# Fitting a minibinder to a Streptomyces CMP/dCMP-type deaminase domain-containing protein

The site on this Streptomyces deaminase-domain protein mixes nonpolar side chains with amides and arginines, spread across helices, strands and loops. A binder has to cover the nonpolar surface while compensating the polar groups for the water they lose.

Target sequence: MAGAAPVLTHNCGNAAADAQADLASMRNQLNMDQVGTSTPKKEGTLARLDYQGQTFYGMNAPGVQHSNPGGVMNMHLLHAEGDALAQAHRAGLRGGVATLHTDRAPCPFCRNNFAGMSRALNLNALMVYGPNGLAGVYSRQAGRYIRLR

Starting minibinder, 94 residues: SREELREDYGLSDADLDAYDEWLRANPEIPSDEEDDLLIDESVRPPGGRARYRAFVRLAEAGNIPEAARALDELAPILVRVRRPLRRRAAAASQ

The predicted pose of the binder on its target:
Amino acid sequence: MAGAAPVLTHNCGNAAADAQADLASMRNQLNMDQVGTSTPKKEGTLARLDYQGQTFYGMNAPGVQHSNPGGVMNMHLLHAEGDALAQAHRAGLRGGVATLHTDRAPCPFCRNNFAGMSRALNLNALMVYGPNGLAGVYSRQAGRYIRLR
Amino acid sequence: SREELREDYGLSDADLDAYDEWLRANPEIPSDEEDDLLIDESVRPPGGRARYRAFVRLAEAGNIPEAARALDELAPILVRVRRPLRRRAAAASQ
């Protein structure tokens, strides 16, 4: 990061756009197709979770078998979004606000499981950003995930 | 739709059956057939639209601490307001 891209540039930009650029760079590092160059099934999704000063990257079919924390479907843990959230859960992070960035719009599976994972992490809120901006939010006070896009 | 999930996300029929069963077992979770973005200005307490817009602006700007505070103020209003779903698709398909 410091040698390749100054931290000041990252901190001064649009955080959601920076995260999307980061996910595109990560696809290159992982030798994955870029979004829009193949089929959705082949491209998959990459997710970046920023939470309590840590960053977790999730991918479809991650090859890691996560323990289901309860209240979510097992298949969600095989999606990029669930994989990233499950990593934070395994790391013992709990409470507060988390920001999830996905390079494809969250599918209905993930949307319906964000509340369960957010409750497992004891989150006050989960902000979910897709490629076109804020996709939705989980609010503990509302008790549910609210789809915005 | 089942076809959209299969084609766009590569899910099998078995995955989709498990998903449907999971949704039935968890009825508090909204289905894909419902639109969760619901601020009905005709029934909301005063200032709901302004609070929604403030929240969205903060969140889109990446100001997460302020967006979370705005969301806490907005959330109680959201649980009281829903609008009919799928107007654009359901009307066209009849």

All structures and outcomes here are computed from models of the complex, not measured. Each design is made from, and compared with, the best so far, called the incumbent.

## Design 1: L23K

Binder L23, in helix 2, only grazes target N112. The predicted affinity of L23K comes out about even with the start, which remains the incumbent. The lysine finds no lasting partner, suggesting that this position contributes little.

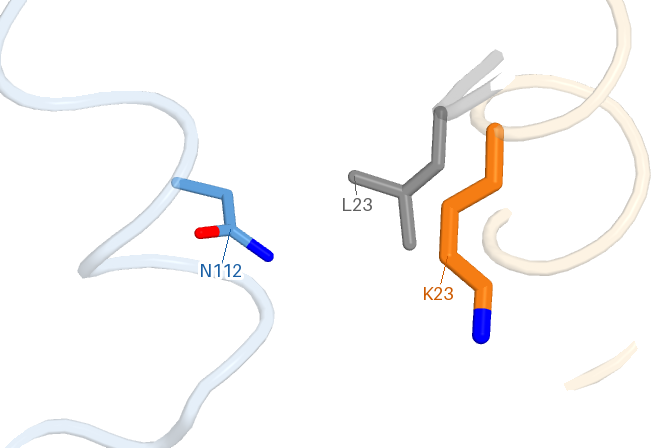
L23K beside target N112, with the old side chain gray, the new one orange and target residues blue. The close-ups each come from a single predicted structure, whose polar contacts are dashed; the text follows the consensus of the predictions, so the two can differ.

## Design 2: R82F

Binder R82, in helix 5, holds its positive charge near target R144. R82F is expected to strengthen the complex greatly and becomes the incumbent. The phenylalanine lies against R144, while binder D36 gains a salt bridge to target R147 and binder L38 meets target I146. Exchanging repulsion for packing is the likely benefit.

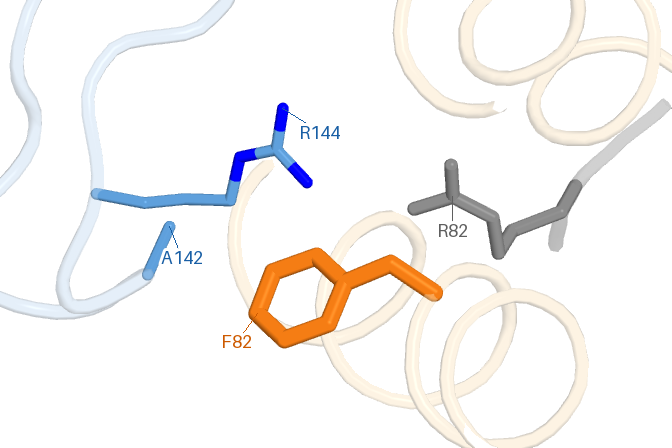
R82F with target A142 and R144, the old binder superimposed on the new pose.

## Design 3: L38K

Binder L38, in helix 3, rests on target I146. L38K is predicted to bind more loosely and is discarded. The lysine gives up that contact and approaches target R144, probably introducing repulsion.

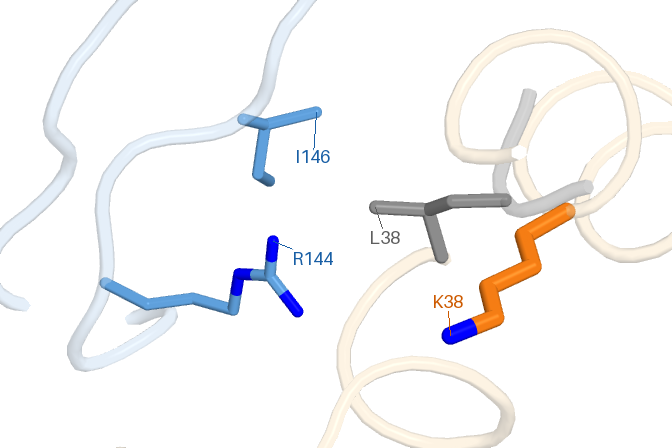
L38K with target R144 and I146.

## Design 4: A67M

Binder A67, in helix 5, scarcely reaches target M127. Computed binding falls sharply with A67M. The methionine does reach M127, but binder F55 loses its own contact there, so the larger side chain may compete for occupied space.

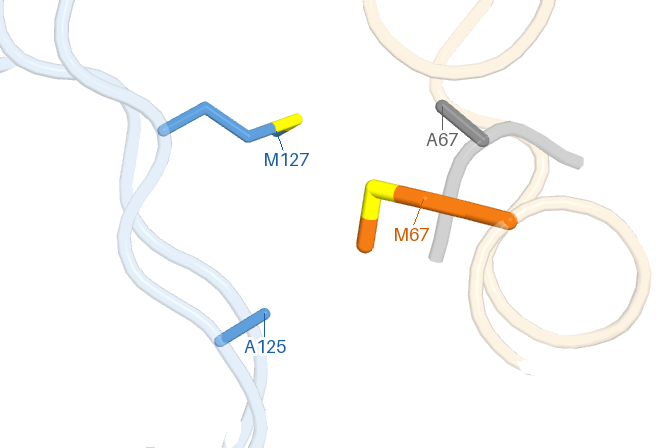
A67M with target A125 and M127.

## Design 5: D20E/D35L

Binder D20, in helix 2, has no regular target partner, whereas D35, in helix 3, forms a salt bridge with target R144 and leans on R147. D20E/D35L is predicted to be strongly detrimental. E20 remains unengaged, and L35 keeps the R147 contact without the salt bridge. Binder Y19 also loses its hydrogen bond to the backbone of target P108. The cost cannot be assigned to either edit alone.

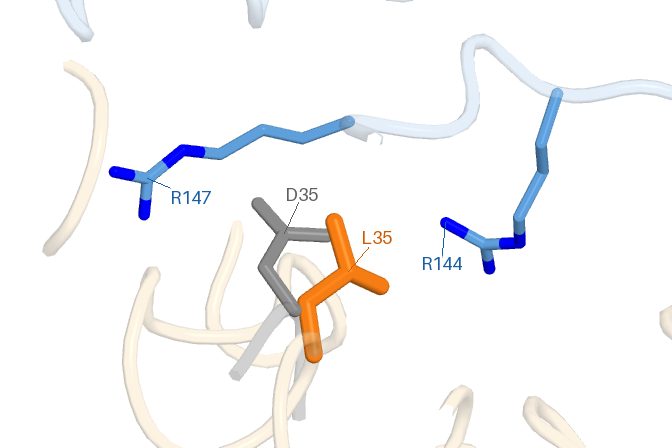
D35L with target R144 and R147.

## Design 6: E28D/D35L

The same replacement of binder D35 now accompanies an edit at E28, a loop residue with no persistent target contact. The modelled affinity of E28D/D35L comes out ahead, and both edits join R82F in the incumbent.

D28 makes a backbone hydrogen bond with target R144, L35 lies against target R147, and binder I39 replaces L38 on target I146. The shorter acid may help the loop settle near R144. Since D35L appears in both a loss and a gain, its companion edit seems to matter, although none is tested alone.

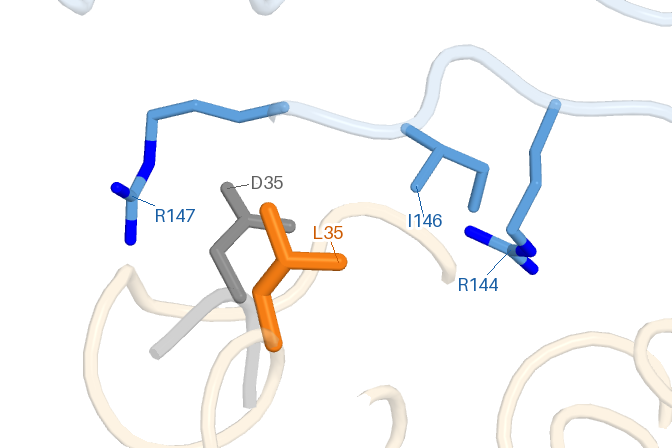
D35L with target R144, I146 and R147.

## Design 7: D32Q

Binder D32, in helix 3, forms salt bridges with target R111 and R147. D32Q is expected to weaken the complex. The glutamine touches target R149 instead, the binder shifts, and its Y19 loses a hydrogen bond to target N112. The negative charge probably holds the binder in register, which a neutral amide does less well.

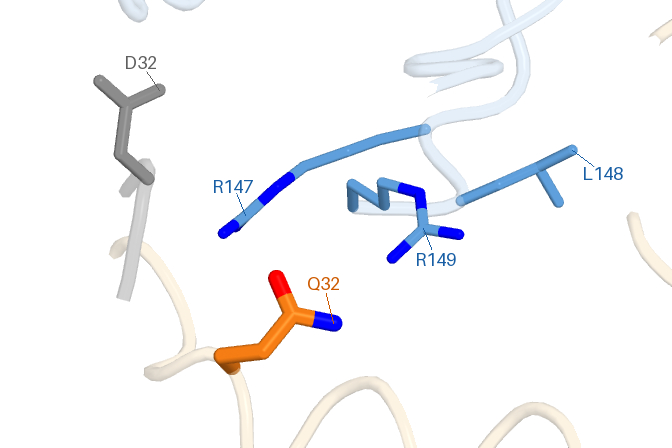
D32Q with target R147, L148 and R149, the old binder superimposed on the new pose.

## Design 8: A18D/F82R

Binder A18, in helix 2, brushes target M73, and F82 now covers target R144 and I146. A18D/F82R is predicted to bind far more loosely. D18 stays marginal, R82 has no stable partner, and the hydrogen bond from binder D28 disappears. Design 2 points to the restored arginine as a cause, though A18D may contribute.

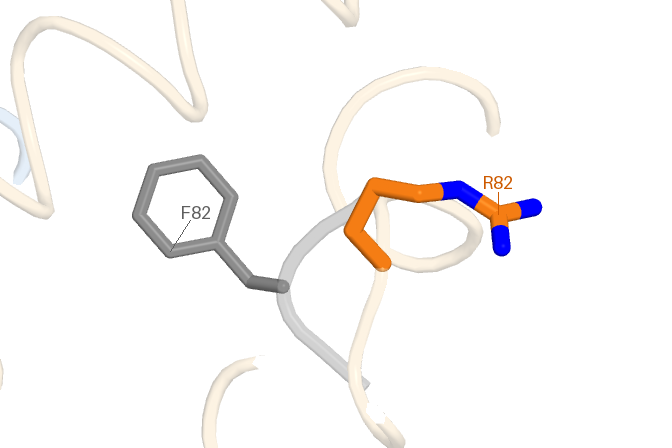
F82R, the old binder superimposed on the new pose, with no target residue near enough to draw.

## Design 9: F55Y

Binder F55, in helix 4, sits among target M127, L134 and V137. Computed binding drops steeply with F55Y, and the binder can no longer be placed reliably. No new contacts can therefore be read, but burying a hydroxyl in this nonpolar patch is plausibly costly.

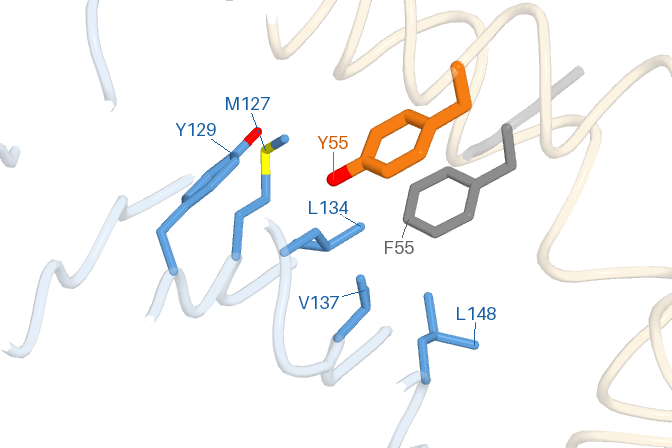
F55Y with target M127, Y129, L134, V137 and L148.

## Design 10: D28E/D72Q

Binder D28 makes its backbone hydrogen bond with target R144, and D72, in helix 5, rests against target Q141. D28E/D72Q is predicted to harm binding severely. Both new residues only skim those partners. The result fits a preference for aspartate at position 28 but does not isolate it.

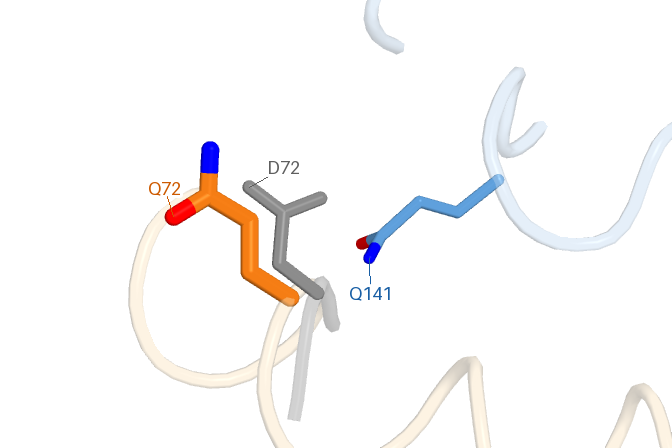
D72Q with target Q141.

## Design 11: F82Q

Here binder F82, lying across target R144 and I146, is edited alone. The predicted affinity of F82Q comes out far behind the incumbent. Glutamine keeps the contact with R144 but not with I146. Removing the original positive charge thus seems insufficient, and the broad nonpolar ring probably matters in itself.

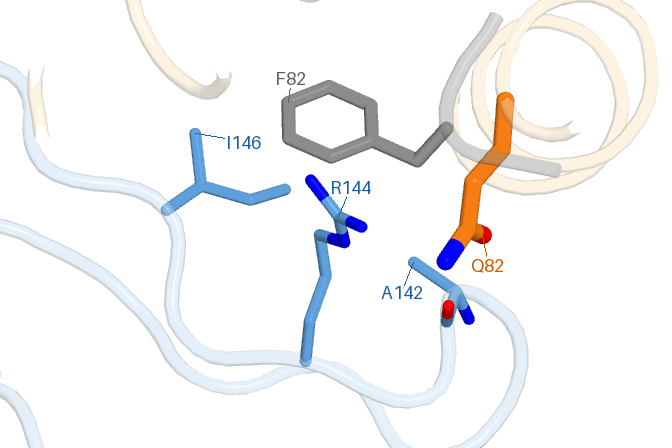
F82Q with target A142, R144 and I146.

## Design 12: F55Y/D72F

Binder F55 occupies the patch around target L134, and binder D72 touches target Q141. F55Y/D72F is expected to weaken the complex greatly, and no dependable arrangement emerges. F55Y alone does the same, so D72F offers no rescue and its own effect is unknown.

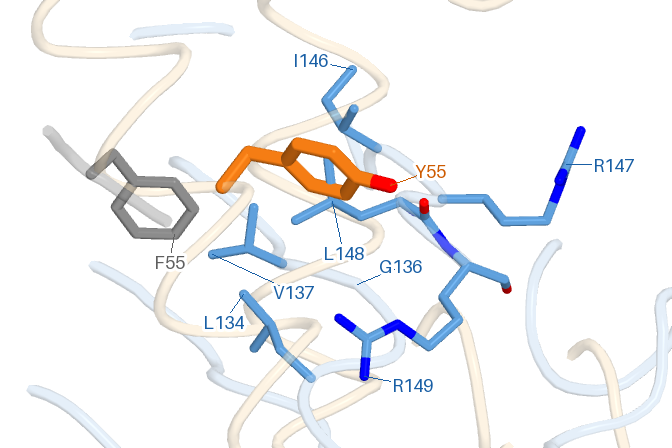
F55Y near target residues including L134, V137 and L148, the variant superimposed on the earlier design's pose.

## Design 13: W22L/G62A

Binder W22, in helix 2, spans target M73, N112 and N113, while binder G62, in a loop, grazes target G13. W22L/G62A is modelled as binding far more loosely, with its placement uncertain. Leucine may be too small to replace the indole, or alanine may strain the loop, but there are no trustworthy contacts to decide.

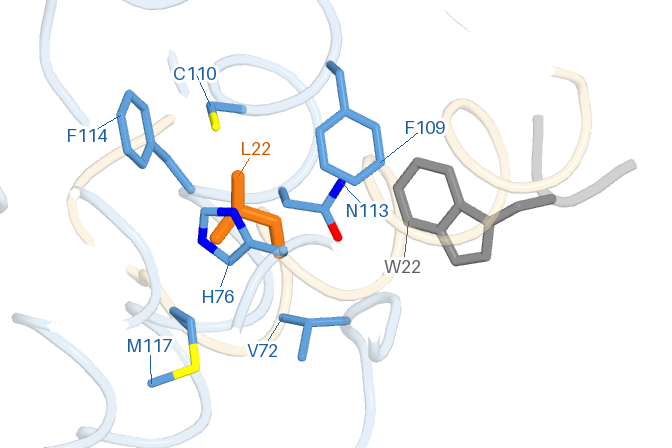
W22L near target residues including F109, N113 and F114, the variant superimposed on the earlier design's pose.

## Design 14: D15F/D28I

Binder D15, in helix 2, touches target M75, and binder D28 hydrogen-bonds to target R144. Computed binding decreases greatly with D15F/D28I. F15 keeps M75 and adds target F109, while I28 disengages. The lost loop contact may outweigh the added packing, though the edits are not separated.

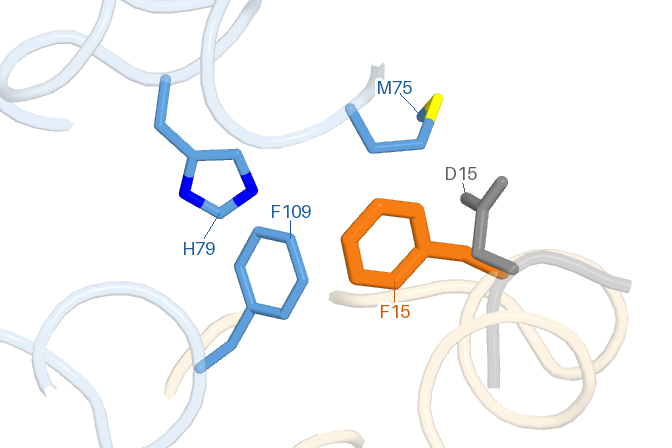
D15F with target M75, H79 and F109.

## Design 15: Y9V

Binder Y9, in helix 1, lies against target C107 and hydrogen-bonds to the backbone of target A105. Y9V is predicted to benefit binding and is carried into the incumbent. Valine keeps the C107 contact without the hydrogen bond, and binder D8 now meets target P40. A smaller side chain may let the helix seat better.

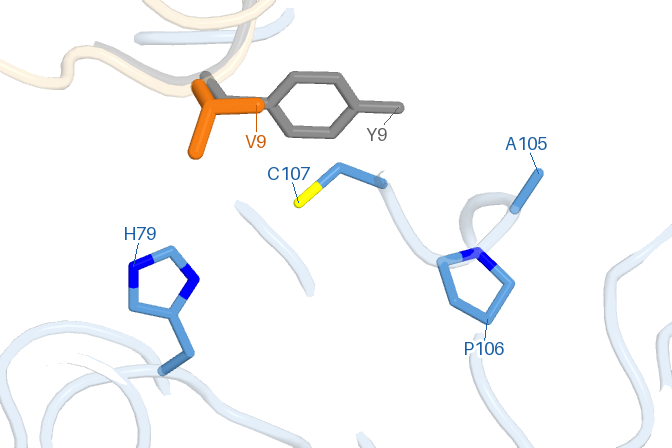
Y9V with target H79, A105, P106 and C107.

## Design 16: D36Y

Binder D36, in helix 3, forms a salt bridge with target R147. D36Y is expected to weaken the complex and is not kept. The tyrosine finds no lasting partner, and binder D32 loses its backbone hydrogen bond with R147, suggesting that the charge pair steadies neighbouring contacts too.

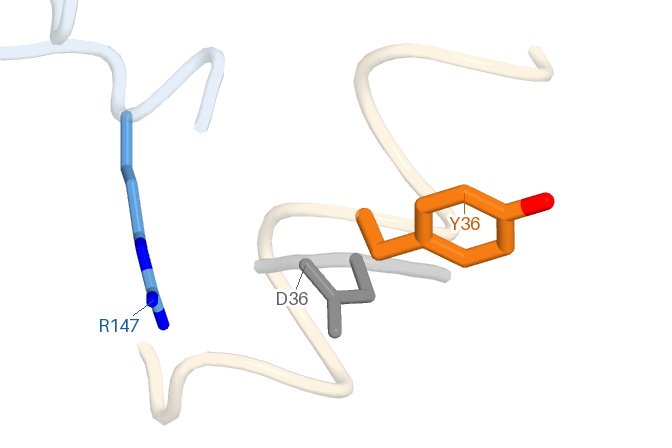
D36Y with target R147.

## The Y9V/E28D/D35L/R82F binder

The best overall is design 15, which carries Y9V/E28D/D35L/R82F. It is predicted to bind far better than the start, and its interface is modelled with confidence.

Final sequence: SREELREDVGLSDADLDAYDEWLRANPDIPSDEELDLLIDESVRPPGGRARYRAFVRLAEAGNIPEAARALDELAPILVRVFRPLRRRAAAASQ

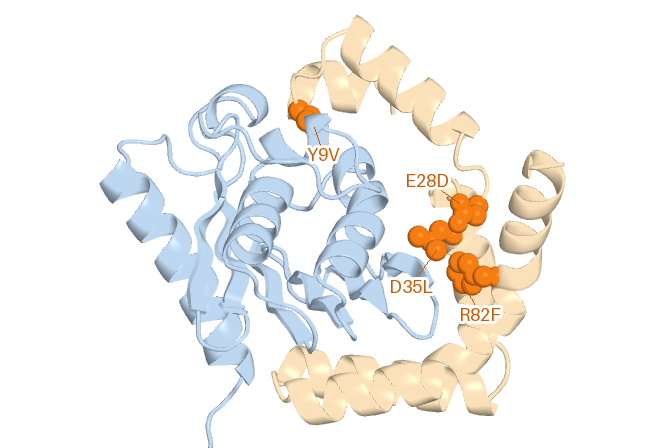
The final complex, with the target pale blue, the binder pale orange and side chains that differ from the start as orange spheres.

## What this target asks of a binder

The predictions favor phenylalanine at binder position 55, against target M127, L134 and V137, and at 82, against target R144 and I146. They also favor acids in helix 3, with D32 pairing with target R111 and R147, and D36 with R147. At binder position 9, compact valine suits target C107 better than tyrosine does.

Support for binder D28, L35 and W22 is less direct because it comes from paired edits. Binder Y19 engages target M73, P108, F109 and N112 but is never varied.

The predictions argue against positive charge at binder positions 38 and 82 near target R144, glutamine at 82, a hydroxyl at 55, methionine's bulk at 67, and removing the acid at 32 or 36.